Student: What surface does this binder cover on its target, spermidine acetyltransferase from Paenibacillus?
The target sequence is MHPLFLCENTFEEDGIVKVSLKPITKENWYECTKLKVRPDQQEVFSAPVVYWIAESKFLTDFELRAVYKEGDAVGFIVFCNRADENGNHWIPALMIDEKHQGGGYGRAAMEQLIELLCDMNATRLMIGHRPQNEAAGGLYESLRFKKVSEEPVDGEIIRLLEIS
The starting binder is MKKTFKVDPDDEESVERFFDELEEESGFGDGLKELYKKAEEQKKLILQAIKYILADFLDLELEFI

Modelled complex:
Amino acid sequence: MHPLFLCENTFEEDGIVKVSLKPITKENWYECTKLKVRPDQQEVFSAPVVYWIAESKFLTDFELRAVYKEGDAVGFIVFCNRADENGNHWIPALMIDEKHQGGGYGRAAMEQLIELLCDMNATRLMIGHRPQNEAAGGLYESLRFKKVSEEPVDGEIIRLLEIS
Amino acid sequence: MKKTFKVDPDDEESVERFFDELEEESGFGDGLKELYKKAEEQKKLILQAIKYILADFLDLELEFI
Repeated sequence: MHPLFLCENTFEEDGIVKVSLKPITKENWYECTKLKVRPDQQEVFSAPVVYWIAESKFLTDFELRAVYKEGDAVGFIVFCNRADENGNHWIPALMIDEKHQGGGYGRAAMEQLIELLCDMNATRLMIGHRPQNEAAGGLYESLRFKKVSEEPVDGEIIRLLEIS
Repeated sequence: MKKTFKVDPDDEESVERFFDELEEESGFGDGLKELYKKAEEQKKLILQAIKYILADFLDLELEFI
């Protein structure tokens, strides 16, 4: 018997939120540009969705996903679909719309993204956050992302999750 | 049949006309203008982002003059 089976049932009974990751399309791109963080988070989330859509034209390894709860876009994710020279798949951005924060959507989105990257044979996931973004730090720690150094790099705490 | 807009990114009246024309052509001009206005120090980068969005999702061309 696997101990993880009991943990899965506990999460489901505790109201585990389910989301899906969808690409940005001609049908949803405009809706996605309306996603915004809370006003108090704007200093730690500097790039709007419209900027990431444009960056993906130049950074062809970057993929974009809208986070959906049923028919509603509730967030936005950027990830790299290829490893860097050190074998790391980077996750440059994650945000949850201000109207949906506090509902577990950030965790649910990251769990879906980790599963997606695992299906792509990724083994090392890298993400950064500003030290003052305690919500992001707490979330990534709870998902077992570990700091790669004691000191921030260019003002960000860099974390690694090893999977396989 | 692809429409091309021309904008001088250093001329705010040119930028304003572009967004008005884009609104009439696509219905997205007003919304994208709000994103442009909020950009402050990154206005030229947001215009470049808009150029690629127009090309990729709307089959519209934006040229900077």

Tutor: It covers a largely helical patch, with the target's Trp29, Tyr30, Val50, Ile53 and Phe58 offering nonpolar surface and Lys26 and Lys57 adding positive charge. The binder meets it with its second and third helices. All the structures and outcomes here come from models and are untested by experiment.

Student: If the binder carried F57H, would it bind more strongly?

Tutor: No, binding is predicted to weaken. The binder's Phe57, on helix 3, rests against the target's Thr25, Lys26, Trp29 and Ile53. With histidine, no reliable binding pose emerges. A smaller, more polar ring probably fills that niche less well.

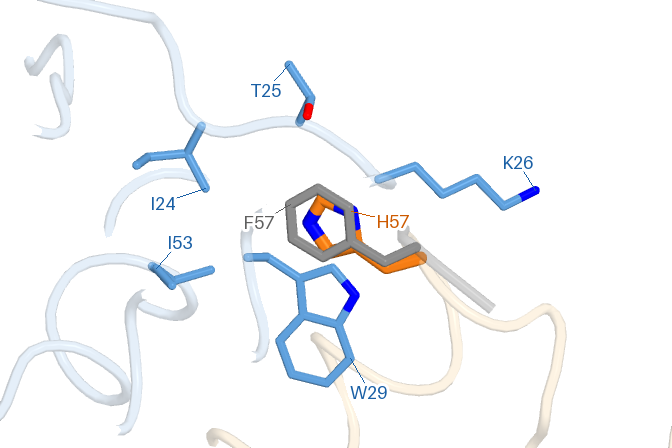
F57H beside the target's Ile24, Thr25, Lys26, Trp29 and Ile53, with the old side chain gray, the new one orange and target residues blue. Only one of the repeated predictions is pictured each time, with dashes for its possible hydrogen bonds; the discussion ignores those that don't recur across predictions.

Student: Can you tell me whether L58W improves affinity?

Tutor: No, predicted affinity drops. The binder's Leu58 lies against the target's Trp29, and the candidate has no dependable placement. Tryptophan is also hydrophobic, so its bulk may be the trouble.

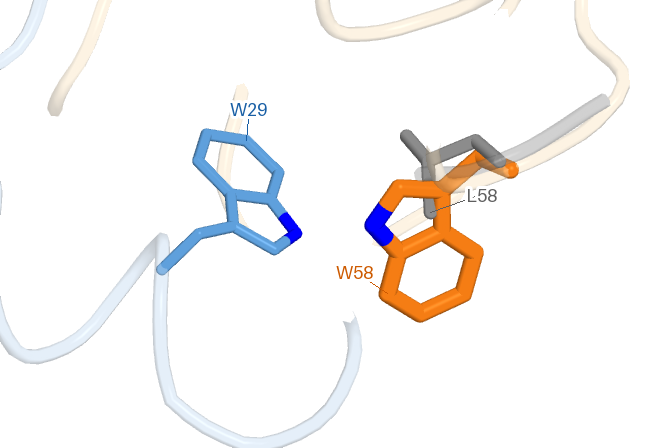
L58W next to the target's Trp29.

Student: Good or bad for binding: Y52K?

Tutor: Bad, by prediction. The binder's Tyr52, on helix 3, leans on the target's Lys57 and Phe58. With lysine the pose becomes uncertain, perhaps because a flexible chain cannot replace that flat face.

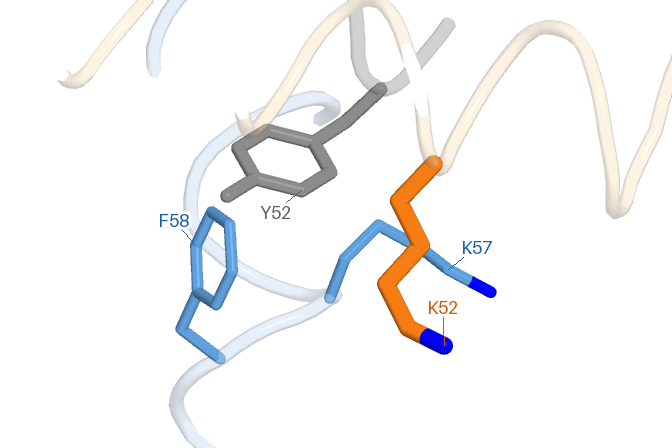
Y52K with the target's Lys57 and Phe58.

Student: Does L35W make the binder stickier?

Tutor: No, it is modelled as less sticky. The binder's Leu35, on helix 2, touches the target's Val50. Tryptophan yields no convincing complex, which suggests little room for a double ring.

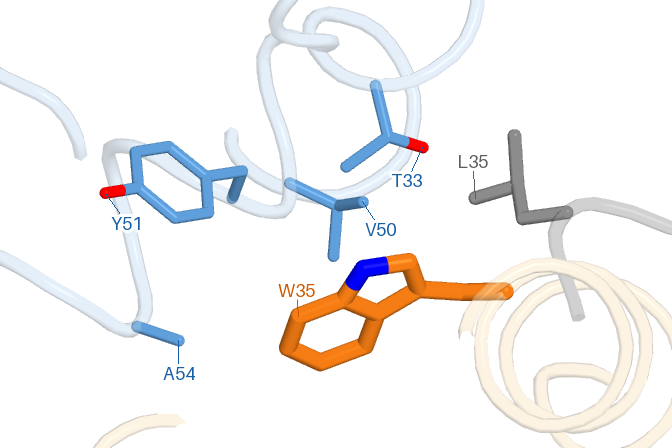
L35W among the target's Thr33, Val50, Tyr51 and Ala54.

Student: Would binding get stronger with F28L?

Tutor: No, it is expected to weaken. The binder's Phe28, on helix 2, meets the target's Trp29 and Tyr30. Leucine keeps the position nonpolar, yet no clear pose remains, so hydrophobicity alone seems insufficient.

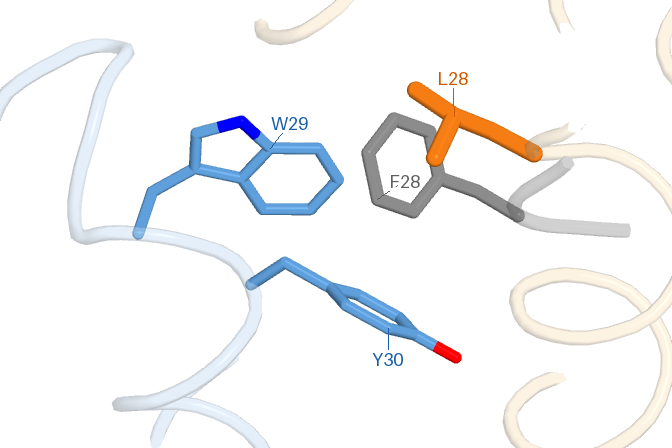
F28L beside the target's Trp29 and Tyr30.

Student: Does affinity improve with Y52R?

Tutor: No, predicted affinity is about steady, so the starting design remains the current lead. Arginine gives up tyrosine's contact with the target's Lys57, keeps Phe58, reaches Ala54 and forms a salt bridge with Glu55. The binder's Ile53 also picks up the target's Ala54. Gains and losses may cancel. Arginine's longer reach and flat tip could explain why it fares better than lysine.

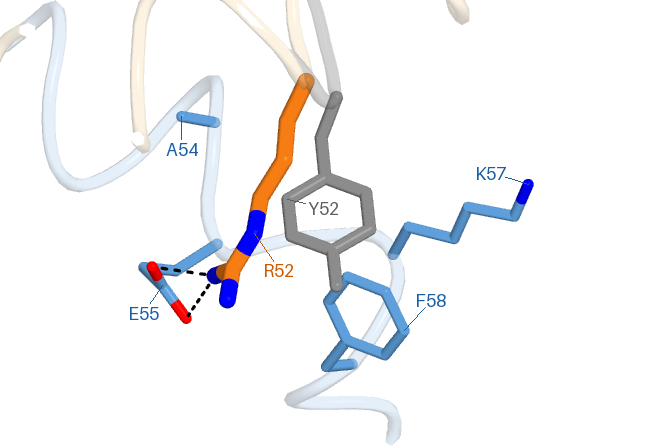
Y52R with the target's Ala54, Glu55, Lys57 and Phe58.

Student: Is K38E good or bad for binding?

Tutor: Good, in the predictions, and this candidate becomes the current lead. The binder's Lys38, on helix 2, has no lasting contact with the target. Glutamate forms a salt bridge with Lys36 on a target loop, plausibly turning an unhelpful charge into an attraction.

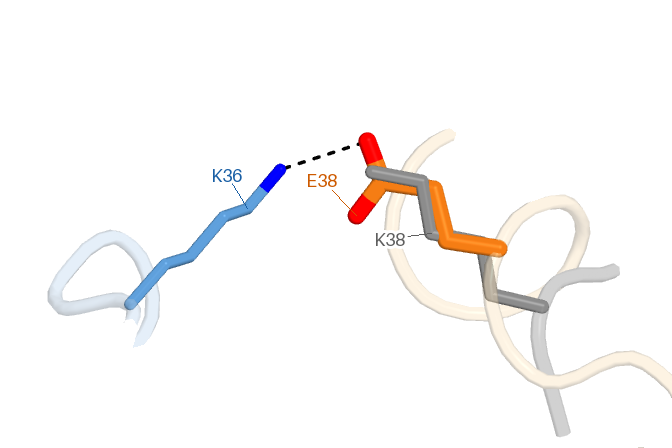
K38E near the target's Lys36.

Student: Is the current lead stickier with Q42E?

Tutor: No, it is predicted to be less sticky. Position 42 sits in a binder loop, and neither glutamine nor glutamate keeps contact with the target. The contacts don't explain this loss.

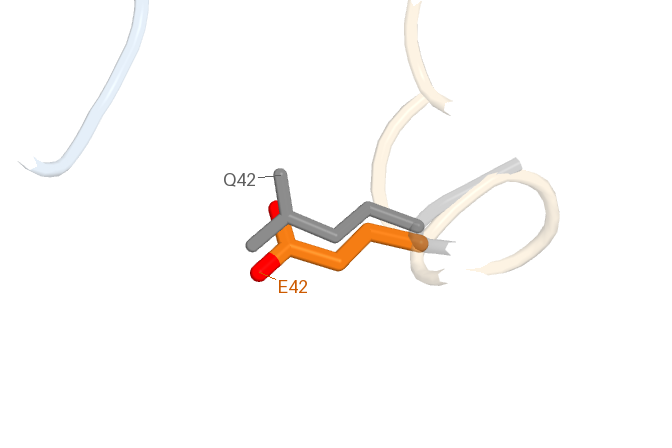
Q42E, with no target residue close enough to be drawn.

Student: If it carried L32R and L35N together, would binding strengthen?

Tutor: No, predicted binding weakens greatly. These helix 2 leucines cover the target's Trp29 and Val50, respectively, and without them the binder finds no reliable pose. Polar groups probably suit that greasy surface poorly, though the blame cannot be divided between the mutations.

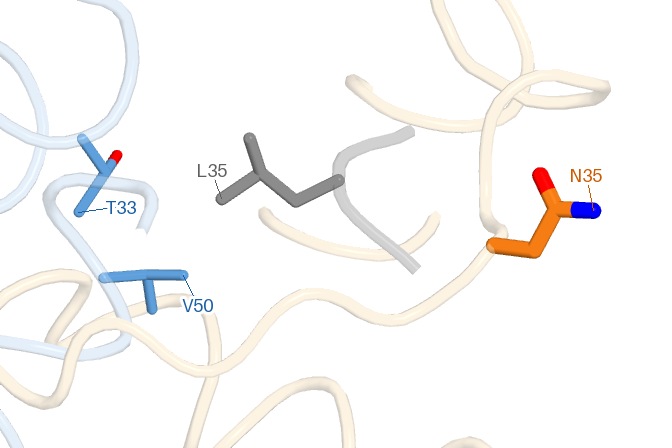
L35N by the target's Thr33 and Val50, with the variant laid onto the earlier design's pose.

Student: Can you say whether E38L improves affinity?

Tutor: No, computed affinity drops sharply. Leucine cannot make the salt bridge that the binder's Glu38 forms with the target's Lys36, and the whole placement becomes doubtful. That ion pair may help position the binder.

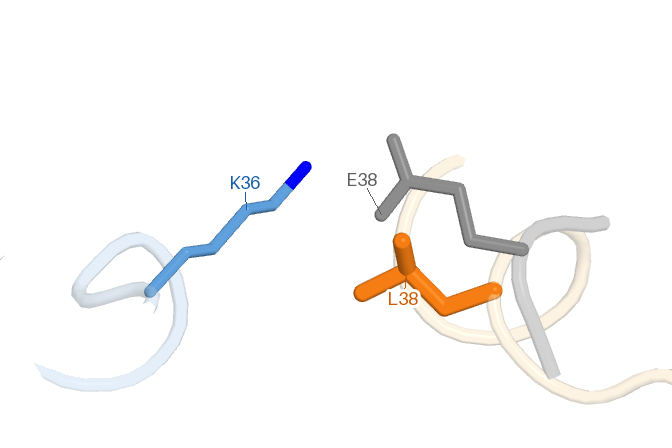
E38L near the target's Lys36, with the variant laid onto the earlier design's pose.

Student: Good or bad for binding: F28V?

Tutor: Good, according to the model, so Val28 joins Glu38 in the current lead. Valine keeps phenylalanine's contacts with the target's Trp29 and Tyr30, and the binder's Gly31 gains a backbone hydrogen bond to Tyr30. Its compact shape may let the helix settle closer. Smaller is not automatically better, since leucine fares worse than phenylalanine, though in a binder lacking Glu38.

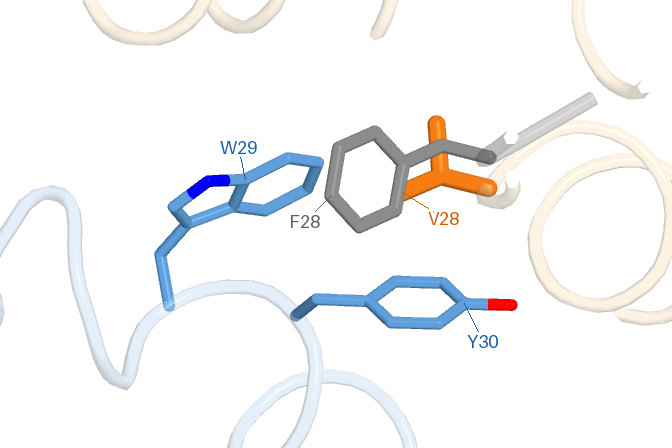
F28V against the target's Trp29 and Tyr30.

Student: Does E38R make the binder stickier?

Tutor: No, it is predicted to be far less sticky. The salt bridge gives way to a positive charge close to the target's Lys36, where repulsion is likely. The binder's Tyr52 also loses a contact with the target's Ala54.

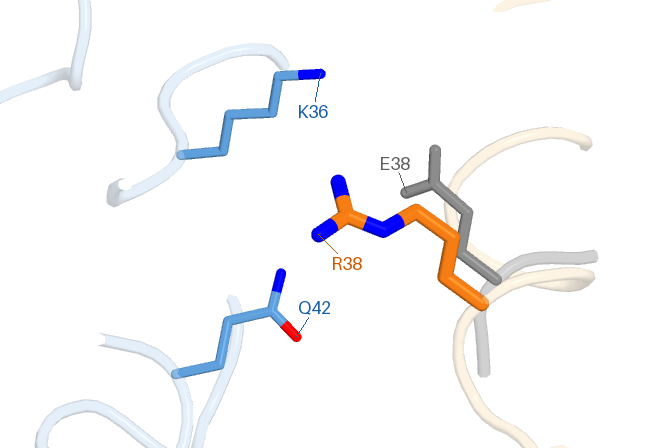
E38R with the target's Lys36 and Gln42.

Student: Would E38H give stronger binding?

Tutor: No, modelled binding weakens, though less than with arginine. Histidine loses the bridge to the target's Lys36 and makes no stable contact in its place. Being mostly neutral, it presumably avoids the repulsion. Why it costs less than leucine is unclear from the contacts.

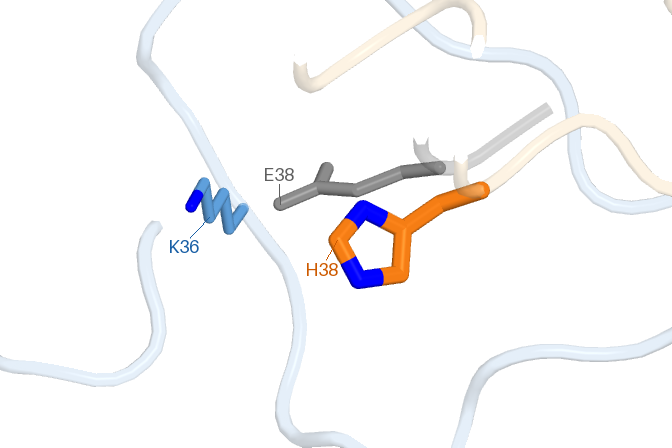
E38H near the target's Lys36.

Student: Does I53K improve affinity?

Tutor: No, predicted affinity falls steeply. The binder's Ile53, on helix 3, nestles among the target's Trp29, Val50 and its own Ile53. Lysine leaves no trustworthy pose, probably because burying a charge there is costly.

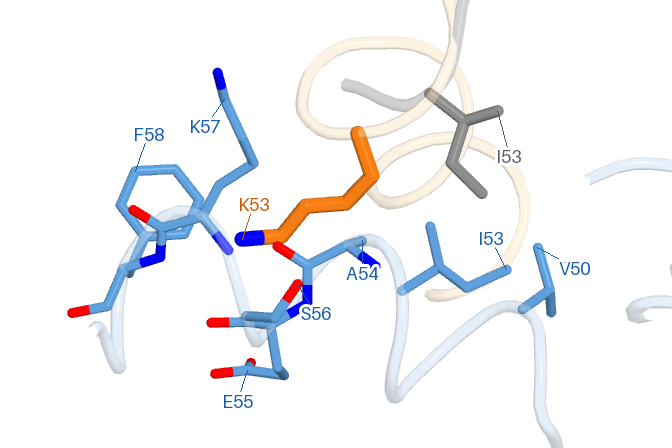
I53K by the target's Val50 and Ile53 through Phe58, with the variant laid onto the earlier design's pose.

Student: And I53R, good or bad for binding?

Tutor: Very bad, by prediction. The binder adopts a different pose, with arginine against the target's Thr33 and Lys34, away from isoleucine's nonpolar partners. That too suggests the original spot rejects a positive charge.

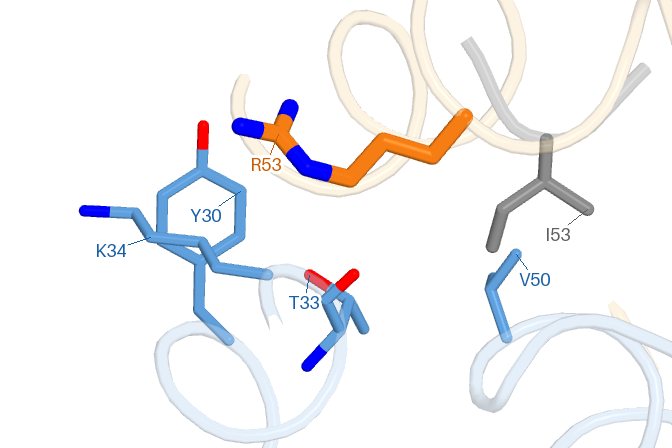
I53R with the target's Tyr30, Thr33, Lys34 and Val50, with the old binder laid onto the new pose.

Student: Do E40K and F57K together make it stickier?

Tutor: No, the candidate is computed to be much less sticky and has no settled pose. The binder's Glu40 is a loop residue with no regular target contact, while Phe57 fills the niche between the target's Thr25, Lys26, Trp29 and Ile53. Trading that ring for a charge near Lys26 is a plausible cause, but neither mutation is seen alone.

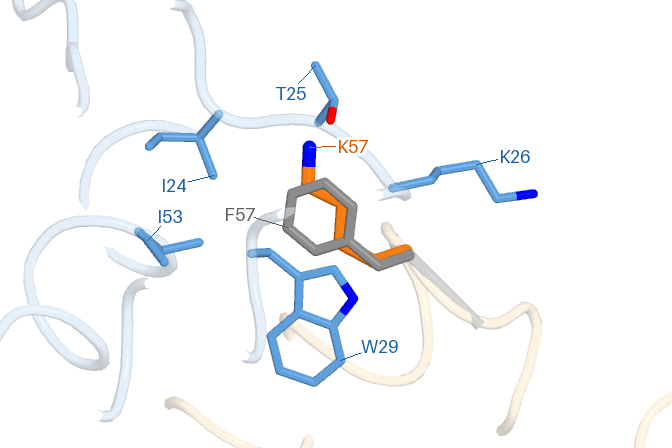
F57K among the target's Ile24, Thr25, Lys26, Trp29 and Ile53, with the variant laid onto the earlier design's pose.

Student: If the binder carried L45K and F57Y, would binding get stronger?

Tutor: Yes, it is predicted to get much stronger, and both mutations enter the current lead. On helix 3, the binder's Leu45 has no persistent contact, whereas Lys45 lies against the target's Tyr51. Tyr57 keeps all of phenylalanine's partners and adds the target's Ile24.

Elsewhere, the binder's Ile46 gains the target's Val50 and Tyr51, and its Ala49 gains Tyr51, while its Ile53 loses Val50. Lysine's long hydrocarbon stem can rest on a ring, and tyrosine extends the reach of an aromatic side chain. More of the helix seems to engage, but neither mutation can take the credit alone.

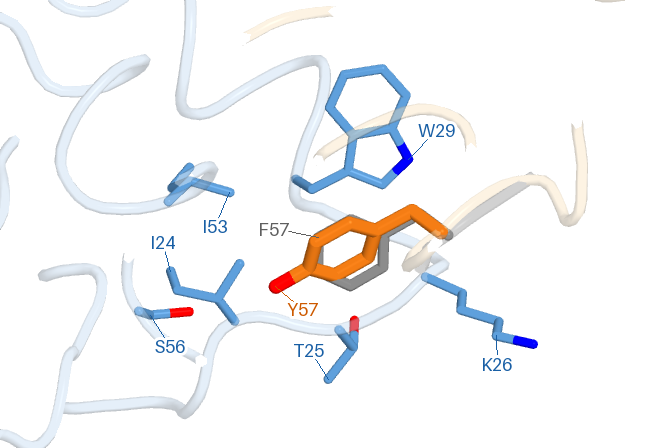
F57Y with the target's Ile24, Thr25, Lys26, Trp29, Ile53 and Ser56.

Student: Can you tell me whether E38K improves affinity in this lead?

Tutor: No, expected affinity drops a long way. Restoring the original lysine removes the salt bridge to the target's Lys36, and the pose becomes unreliable. The other changes apparently do not make up for losing the negative charge.

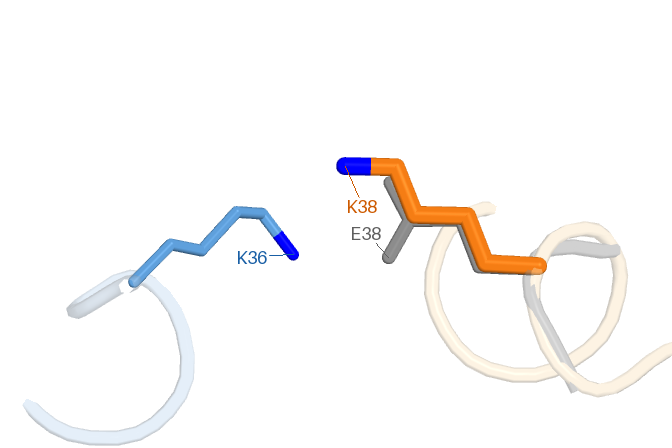
E38K near the target's Lys36, with the variant laid onto the earlier design's pose.

Student: Good or bad for binding: L32Y with Y57M?

Tutor: Very bad in the model, with no credible pose. The binder's Leu32 touches the target's Trp29, and its Tyr57 spans the target's Ile24, Thr25, Lys26, Trp29 and Ile53. Tyrosine may crowd the first site, and methionine may lack the flat face for the second. Either or both could be responsible.

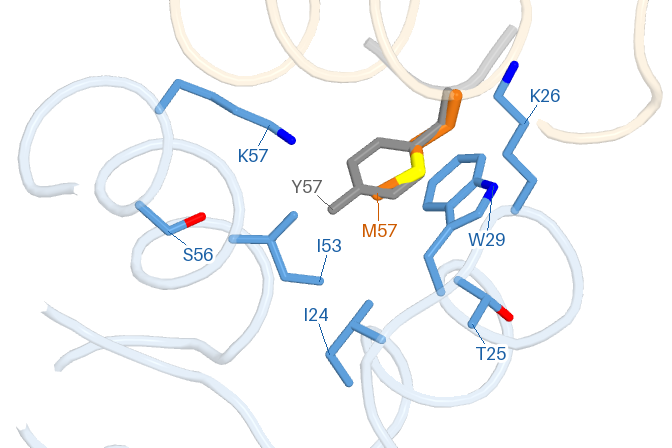
Y57M among the target's Ile24, Thr25, Lys26, Trp29, Ile53, Ser56 and Lys57.

Student: Which design comes out best overall?

Tutor: The one carrying F28V, K38E, L45K and F57Y. It is predicted to bind far better than the start, and its modelled interface is well defined.
Its sequence is MKKTFKVDPDDEESVERFFDELEEESGVGDGLKELYKEAEEQKKKILQAIKYILADYLDLELEFI

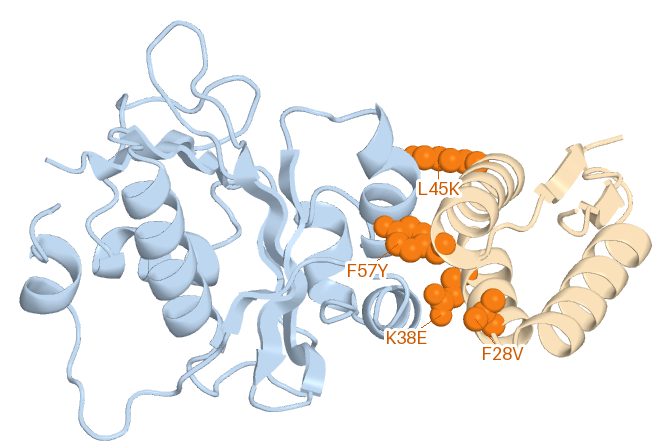
The final complex, with the target pale blue, the binder pale orange and the side chains that differ from the start as orange spheres.

Student: So what does this target want from a binder?

Tutor: The predictions favor close nonpolar cover of the target's Trp29, supplied by the binder's Val28, Leu32, Ile53, Tyr57 and Leu58, with Leu35 and Ile46 covering the target's Val50. They favor compact valine at binder position 28 and a six-membered aromatic ring at 57, with tyrosine there and lysine at 45 supported as a pair. Binder position 52 accepts tyrosine or arginine against the target's Phe58.

Around that core, they favor glutamate at binder position 38, facing the target's Lys36. The binder's Asp56 also pairs with the target's Lys57, although no candidate varies it. Extra acid is no general remedy, as Q42E shows.

In the binder, the predictions argue against tryptophan at 35 or 58, leucine at 28, histidine at 57, lysine at 52 and polar replacements for both 32 and 35. Among the changes they penalize most is a positive charge at 38 or 53.